A nanobody against a Mesorhizobium EAL domain-containing protein

One glutamate stood out at this site. It sat on a helix, with an arginine just beyond it and greasy side chains close by, so a binder had to meet a charge and a hydrophobic surface in almost the same place. The target was an EAL domain-containing protein from Mesorhizobium, possibly just one domain of it, and the binder was a nanobody.

Target sequence: MGVQAPVRHLENVAEELVREAFRGSQLGYIVSIKATIAVVRELGPDLSVTDCELVGMIVELATHEGLFIAFDVSES

Starting nanobody: EVQLVESGGGLVQPGGSLRLSCTTSTSLSSIVVNGWYRQAPGKQRELVASILSSGTTNYADSMKGRFTISRDNARNTVFLEMNNLTTEDTAVYYCNAKVRLAPFRFASYWGQGTQVTVSS

In silico complex, binder last:
């Protein structure tokens, strides 16, 4: 049961969704941080994890999956 | 294409409980996210709960822990248990499945909805 979920639980859900966004990508594929965030928000509406937290997860998971990152995120 | 059929809606008194069911035409393991949404008259459709293919669940903050999403993979069925219902829970409840088309591209499929009415 998920009440006011602990930060760890919300990060686990977001982490799974990032992995879902990456699924099917071949080794060395270049991922967009912005596009990945968009997928996470589409798959997990109302997920309260911030975009900043998602960027960190995306970078970490892309590295583990052997994917490259497009750093052209125009958020600031 | 995924077909979804909801059942289990009906009339219930405040404080009561209902269990909604959603049967899918394809294996639940091939669906990325199953979700329950609801739409009250004059309101936008809103997420109630979702369950990922892994079994991980996510709930909208507004549900206050009264609702539980679960699934039975053998029967291709997703459930929503609703407890301690109030008149504010009156809505049409929709089952949703999000399926991968390609990397970064997904499609949503919706059931026809089942009415839940909470009234004394």

Every structure and outcome described here was computed, and none was measured. Residues are numbered sequentially along each chain, without an antibody numbering scheme.

That glutamate was the target's E20, and it formed a salt bridge with R100 in the nanobody's CDR3. From the same loop, F104 and F106 covered hydrophobic target residues, including V39 and L43. CDR2 lay along the target helix bearing H9, V13 and E16, CDR1 reached E20 and L43, and framework residues Y37 and L47 rested on the target's P45. Each candidate added mutations to the working design, meaning the best so far, and was compared with it.

The first candidate, V32→M in CDR1, ranked far worse. Valine had touched the target's E20 and L43, while methionine kept only E20, and the binder's T57 lost its backbone hydrogen bond to target H9. A long side chain may have fitted poorly here and disturbed the way the nanobody sat.

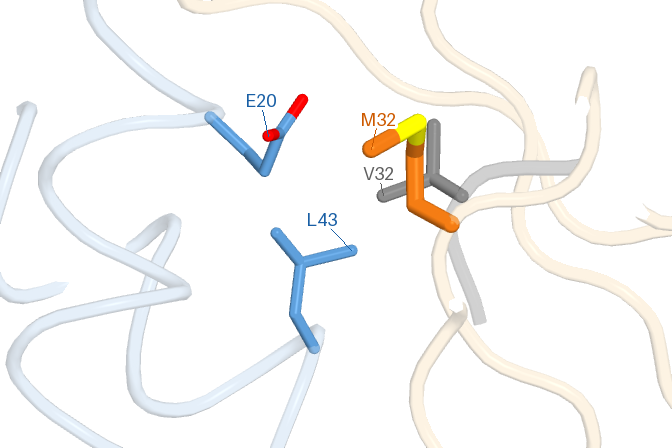
V32→M beside target E20 and L43, with the old side chain in gray, the new one in orange and target residues in blue. Each close-up shows one of several predicted models, with close polar atoms joined by dashes; some don't hold up in repeat predictions, and the text doesn't count them.

F104→G in CDR3 was expected to hurt badly. The phenyl ring had nestled among the target's A21, Y29, V31, T36 and V39. Glycine, with no side chain, only grazed that patch, and the nanobody shifted, gaining contacts around target E42 and L43 but losing others. The ring appeared to be an anchor.

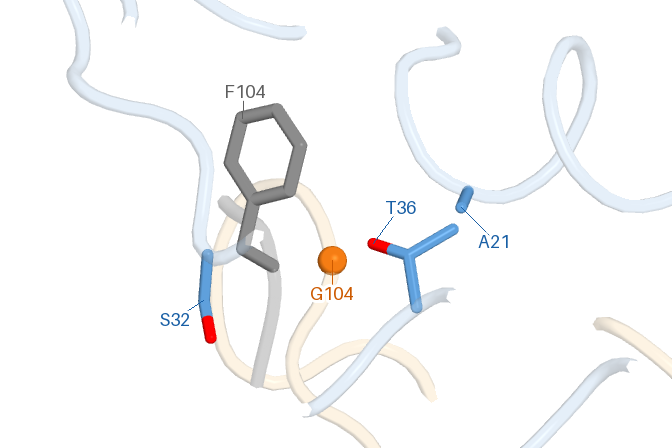
F104→G near target A21, S32 and T36, with the old binder laid onto the new pose.

T56→L + F106→H ranked better and became the working design. In CDR2, threonine had hydrogen-bonded to target E16, whereas leucine lay against H9, N12 and V13. In CDR3, histidine gave up phenylalanine's contact with target V39, kept L43 and added a hydrogen bond to E20, while the binder's R100 let go of that glutamate's backbone. A polar ring plausibly suited the border between charged and greasy surface, though the gain could not be divided between the two mutations.

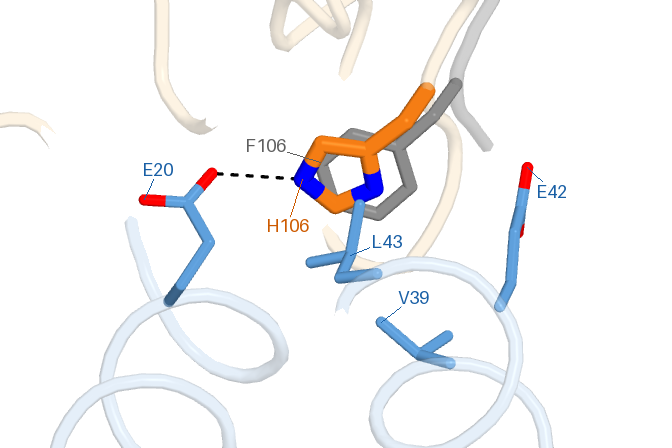
F106→H with target E20, V39, E42 and L43.

By the model, L56→Q + T57→D made the nanobody less likely to bind. Glutamine only brushed the target helix where leucine had sat snugly, and aspartate kept the backbone hydrogen bond to target H9. Looser packing was a reasonable explanation, although the added negative charge might also have mattered.

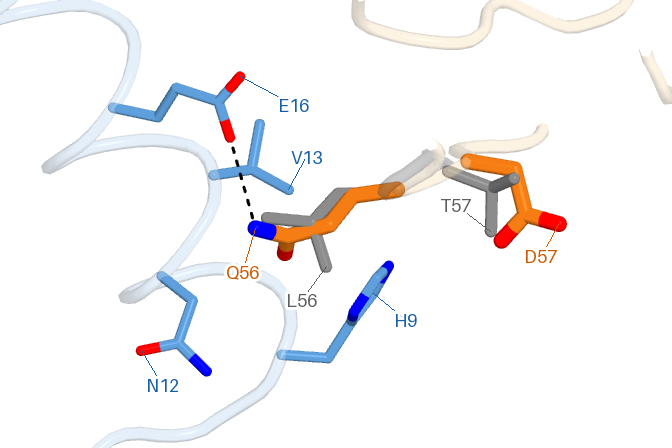
L56→Q + T57→D with target H9, N12, V13 and E16.

T57→V was predicted to be harmless, but brought no gain and was not kept. Valine lost the backbone hydrogen bond to target H9 and made only glancing contact with H9 and V13. That bond seemed dispensable, so its loss probably did not explain the methionine result at position 32.

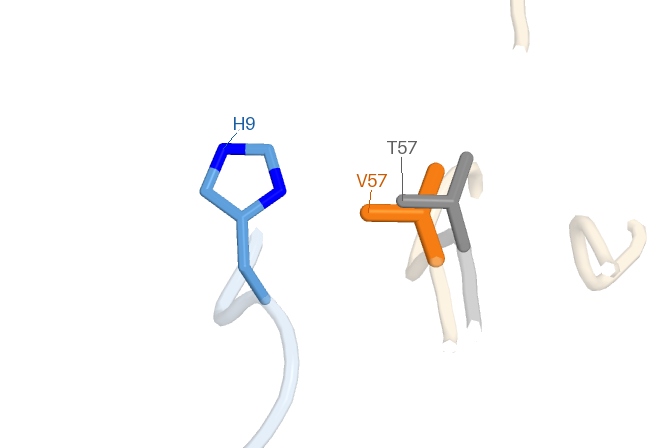
T57→V next to target H9.

L56→V was expected to reduce affinity. Of leucine's partners on the target, H9, N12 and V13, the shorter valine held only V13, and the binder's L52 lost touch with V13 too. Being hydrophobic was apparently not enough at position 56, which also seemed to need leucine's reach.

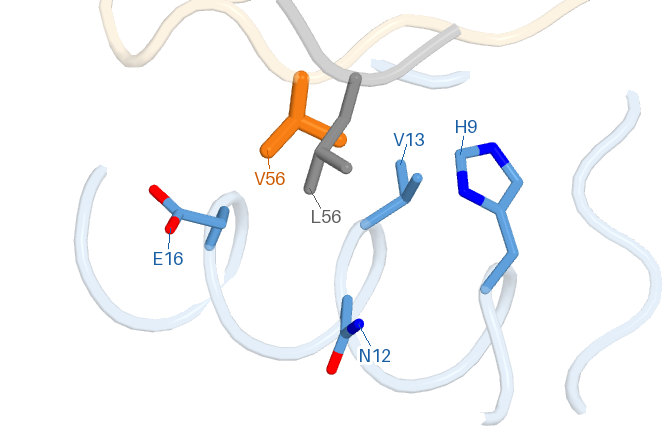
L56→V with target H9, N12, V13 and E16.

N58→Y in CDR2 was expected to enhance affinity, and it joined the working design. By this stage, asparagine was hydrogen-bonding to the backbone of target P45. Tyrosine preserved that bond and set its ring against the target's V13, G44 and L47, while the binder's S53 gained a hydrogen bond to E16. The likely benefit was covering hydrophobic surface between helix and loop without giving up the polar contact.

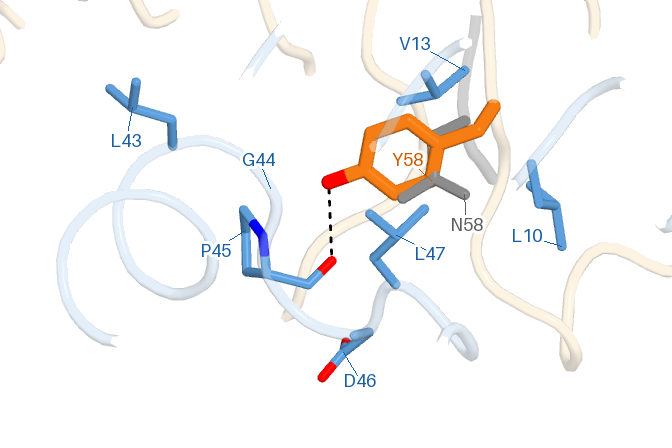
N58→Y among target L10, V13, L43, G44, P45, D46 and L47.

V32→P + L52→V ranked better, and both mutations were carried forward. Proline touched target E20, just as valine had in the working design. At position 52 in CDR2, the smaller side chain kept target E16 but released V13 and L17, and neighboring S53 added a backbone hydrogen bond to E16. Proline may have stiffened CDR1, or valine may have let CDR2 settle closer, but neither was tested alone.

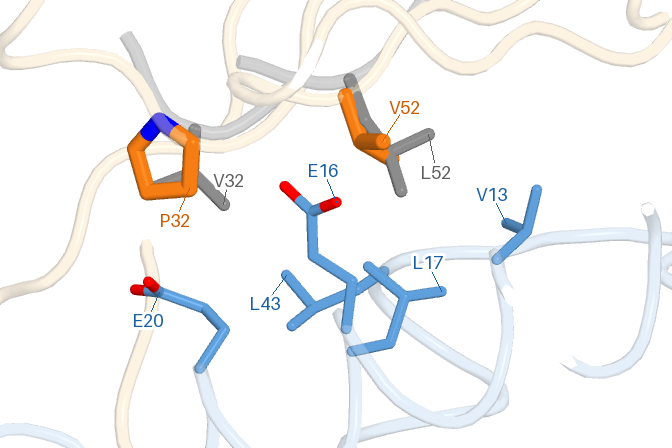
V32→P + L52→V with target V13, E16, L17, E20 and L43.

R100→Q left the ranking essentially unchanged, so arginine stayed. Arginine had paired with target E20, but also sat near the like charge of R23. Glutamine replaced that arrangement with hydrogen bonds to R23 and to the backbones of E20 and R23, while the binder's F104 slipped off V39. The gains and losses may have cancelled out.

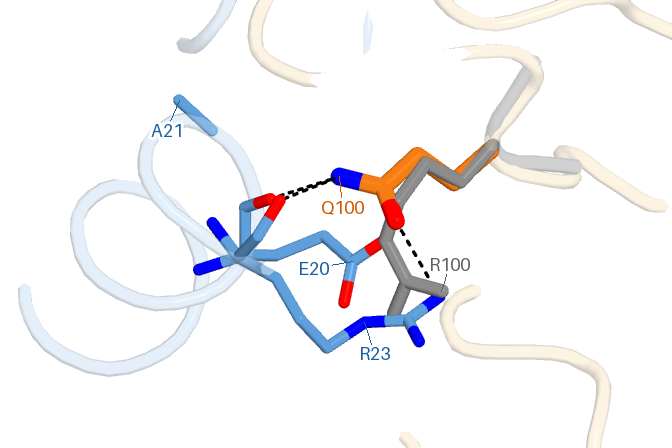
R100→Q with target E20, A21 and R23.

With V33→K + Y59→V, the nanobody was far less likely to bind, by the model. V33 in CDR1 had rested against target L43, and Y59 in CDR2 had no consistent partner. The variant could not be placed reliably on the target, leaving no new contacts to read. Forcing a charge against leucine was one plausible cause, but losing the tyrosine could also have unsettled the nanobody.

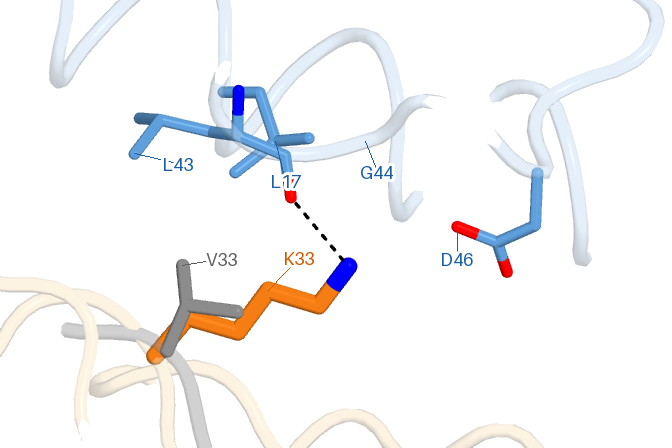
V33→K near target L17, L43, G44 and D46.

Y58→N + H106→F, which restored two starting residues, ranked far worse. Asparagine still reached the target's L47 and the backbone of P45, but lost tyrosine's contacts with L10, V13 and G44. Phenylalanine touched more hydrophobic surface than histidine, including target A21 and V39, yet could not hydrogen-bond to E20. The drop agreed with the earlier gain from tyrosine, and hinted that histidine mattered too.

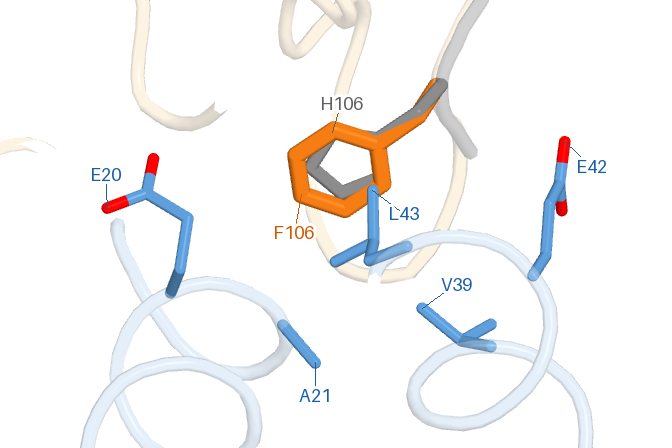
H106→F with target E20, A21, V39, E42 and L43.

F104→W + H106→N was predicted to be harmful. Tryptophan hydrogen-bonded to target Y29 and still touched V39, but lost phenylalanine's hold on A21, F22, V31 and T36, including a backbone hydrogen bond to A21. Asparagine bonded to target E42 in place of E20. The R100 salt bridge and the framework contacts with target P45 also disappeared. The larger ring may not have fitted, though either mutation could have driven the rearrangement.

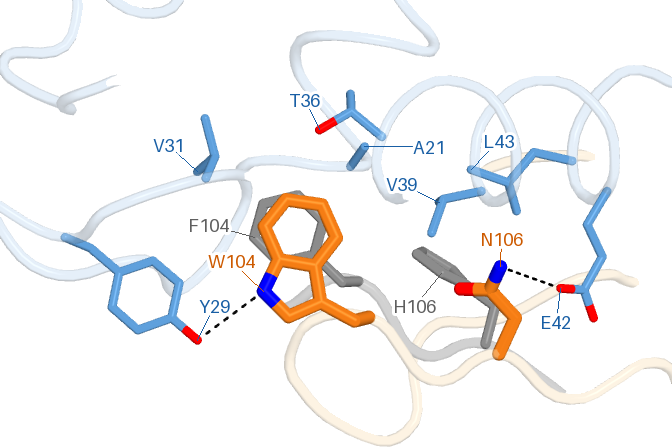
F104→W + H106→N with target A21, Y29, V31, T36, V39, E42 and L43.

R100→I + H106→F was expected to hurt. Isoleucine lay against target E20 and L43, and phenylalanine against E42 and L43, but the salt bridge and the histidine's hydrogen bond to E20 were both gone. Glutamine had managed without the salt bridge, so the trouble may have been surrounding a carboxylate with side chains that offered it no polar partner.

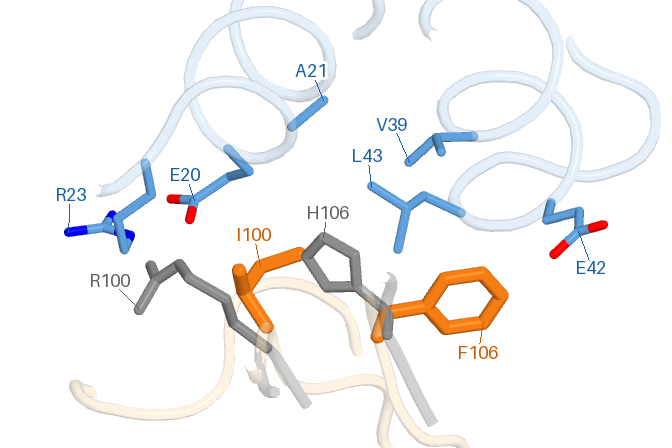
R100→I + H106→F with target E20, A21, R23, V39, E42 and L43.

For V52→I + S54→D, both in CDR2, the prediction was neutral, and the pair was set aside. Isoleucine added contacts with target V13 and L17. Aspartate put a negative charge beside target E16, and the hydrogen bonds from both S53 and S54 to that glutamate vanished. Extra packing may have offset the polar loss, or both effects may have been small.

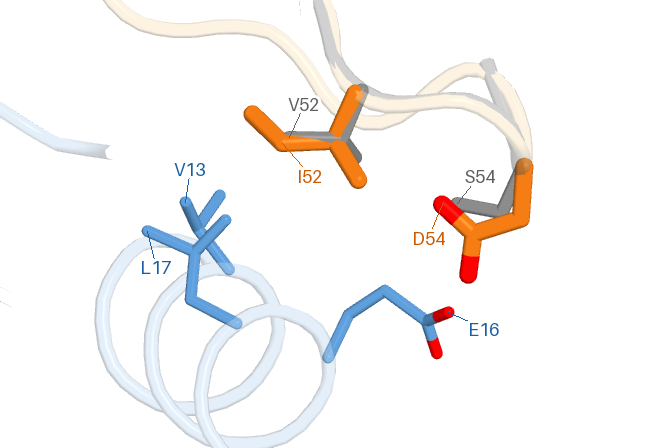
V52→I + S54→D with target V13, E16 and L17.

V52→D was predicted to be very harmful. Valine had leaned on target E16, and with aspartate the model found no dependable binding arrangement. Leucine, valine and isoleucine had all been accommodated here, which suggested that a carboxylate was unwelcome between an acidic residue and the target's greasy V13 and L17.

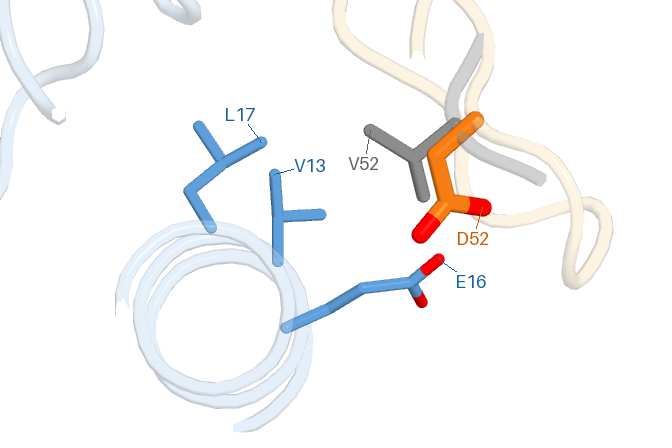
V52→D near target V13, E16 and L17, with the variant laid onto the earlier design's pose.

Y59→F ranked about level with the working design and was not adopted. Neither ring kept a stable contact with the target, although the binder's P103 picked up target S25 elsewhere. The tyrosine's hydroxyl appeared to matter little.

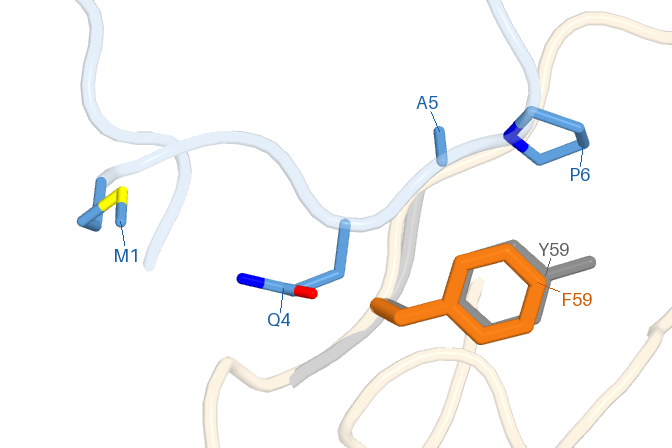
Y59→F with target M1, Q4, A5 and P6.

P32→T + S54→D ranked worse. Threonine touched target L43 as well as E20, but the binder's R100 lost its salt bridge. Aspartate again faced target E16, and the serine hydrogen bonds to it were lost, with S53 turning to E20. The earlier aspartate candidate had held level, so the difference could have come from removing proline or from lacking isoleucine at position 52.

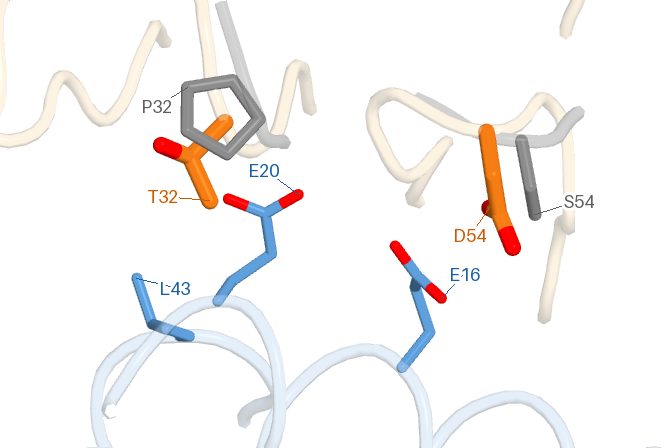
P32→T + S54→D with target E16, E20 and L43.

T57→S was expected neither to help nor to hurt, and threonine remained. Serine kept the backbone hydrogen bond to target H9, while framework Y37 lost contact with target P45. Like valine before it, serine suggested that this position was tolerant of small, uncharged side chains.

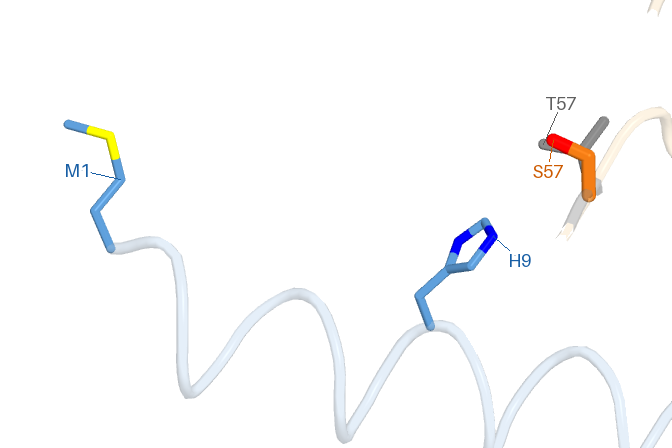
T57→S with target M1 and H9.

The best design overall carried V32→P + L52→V + T56→L + N58→Y + F106→H. It ranked far better than the starting nanobody, and its interface was predicted with confidence.

Final nanobody: EVQLVESGGGLVQPGGSLRLSCTTSTSLSSIPVNGWYRQAPGKQRELVASIVSSGLTYYADSMKGRFTISRDNARNTVFLEMNNLTTEDTAVYYCNAKVRLAPFRHASYWGQGTQVTVSS

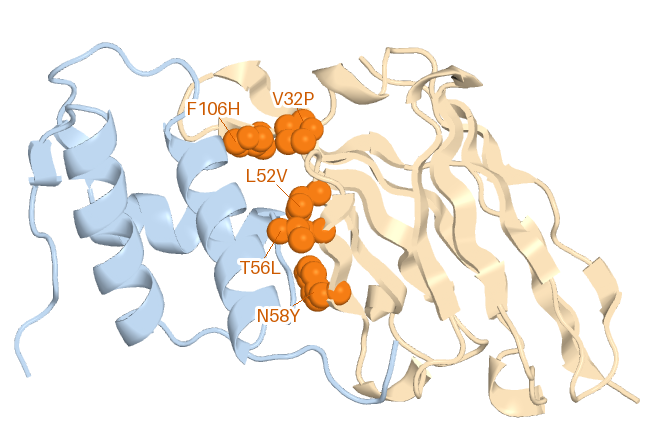
The whole final complex, with the target in pale blue, the binder in pale orange and side chains that differ from the start as orange spheres.

For this target, the predictions favored hydrophobic side chains of the right size at several binder positions. Phenylalanine at 104 filled the patch around target A21, Y29 and V39. Leucine at 56 spanned target H9, N12 and V13, and tyrosine at 58 linked that helix to the loop at P45. Position 52 suited an aliphatic residue, and valine at 33 covered target L43. Proline at 32 belonged to a favored pair, though its own share stayed unresolved.

Around the target's glutamates, the predictions leaned toward polar partners: histidine at 106 and arginine or glutamine at 100 for E20, and serines at 53 and 54 for E16, although histidine and the serines were never tested in isolation. Positions 57 and 59 accepted conservative swaps. The clearest things to avoid were glycine at 104, methionine at 32, aspartate at 52 and a shorter side chain at 56. On evidence from paired mutations only, the model also disfavored lysine at 33, tryptophan at 104 and making both 100 and 106 hydrophobic.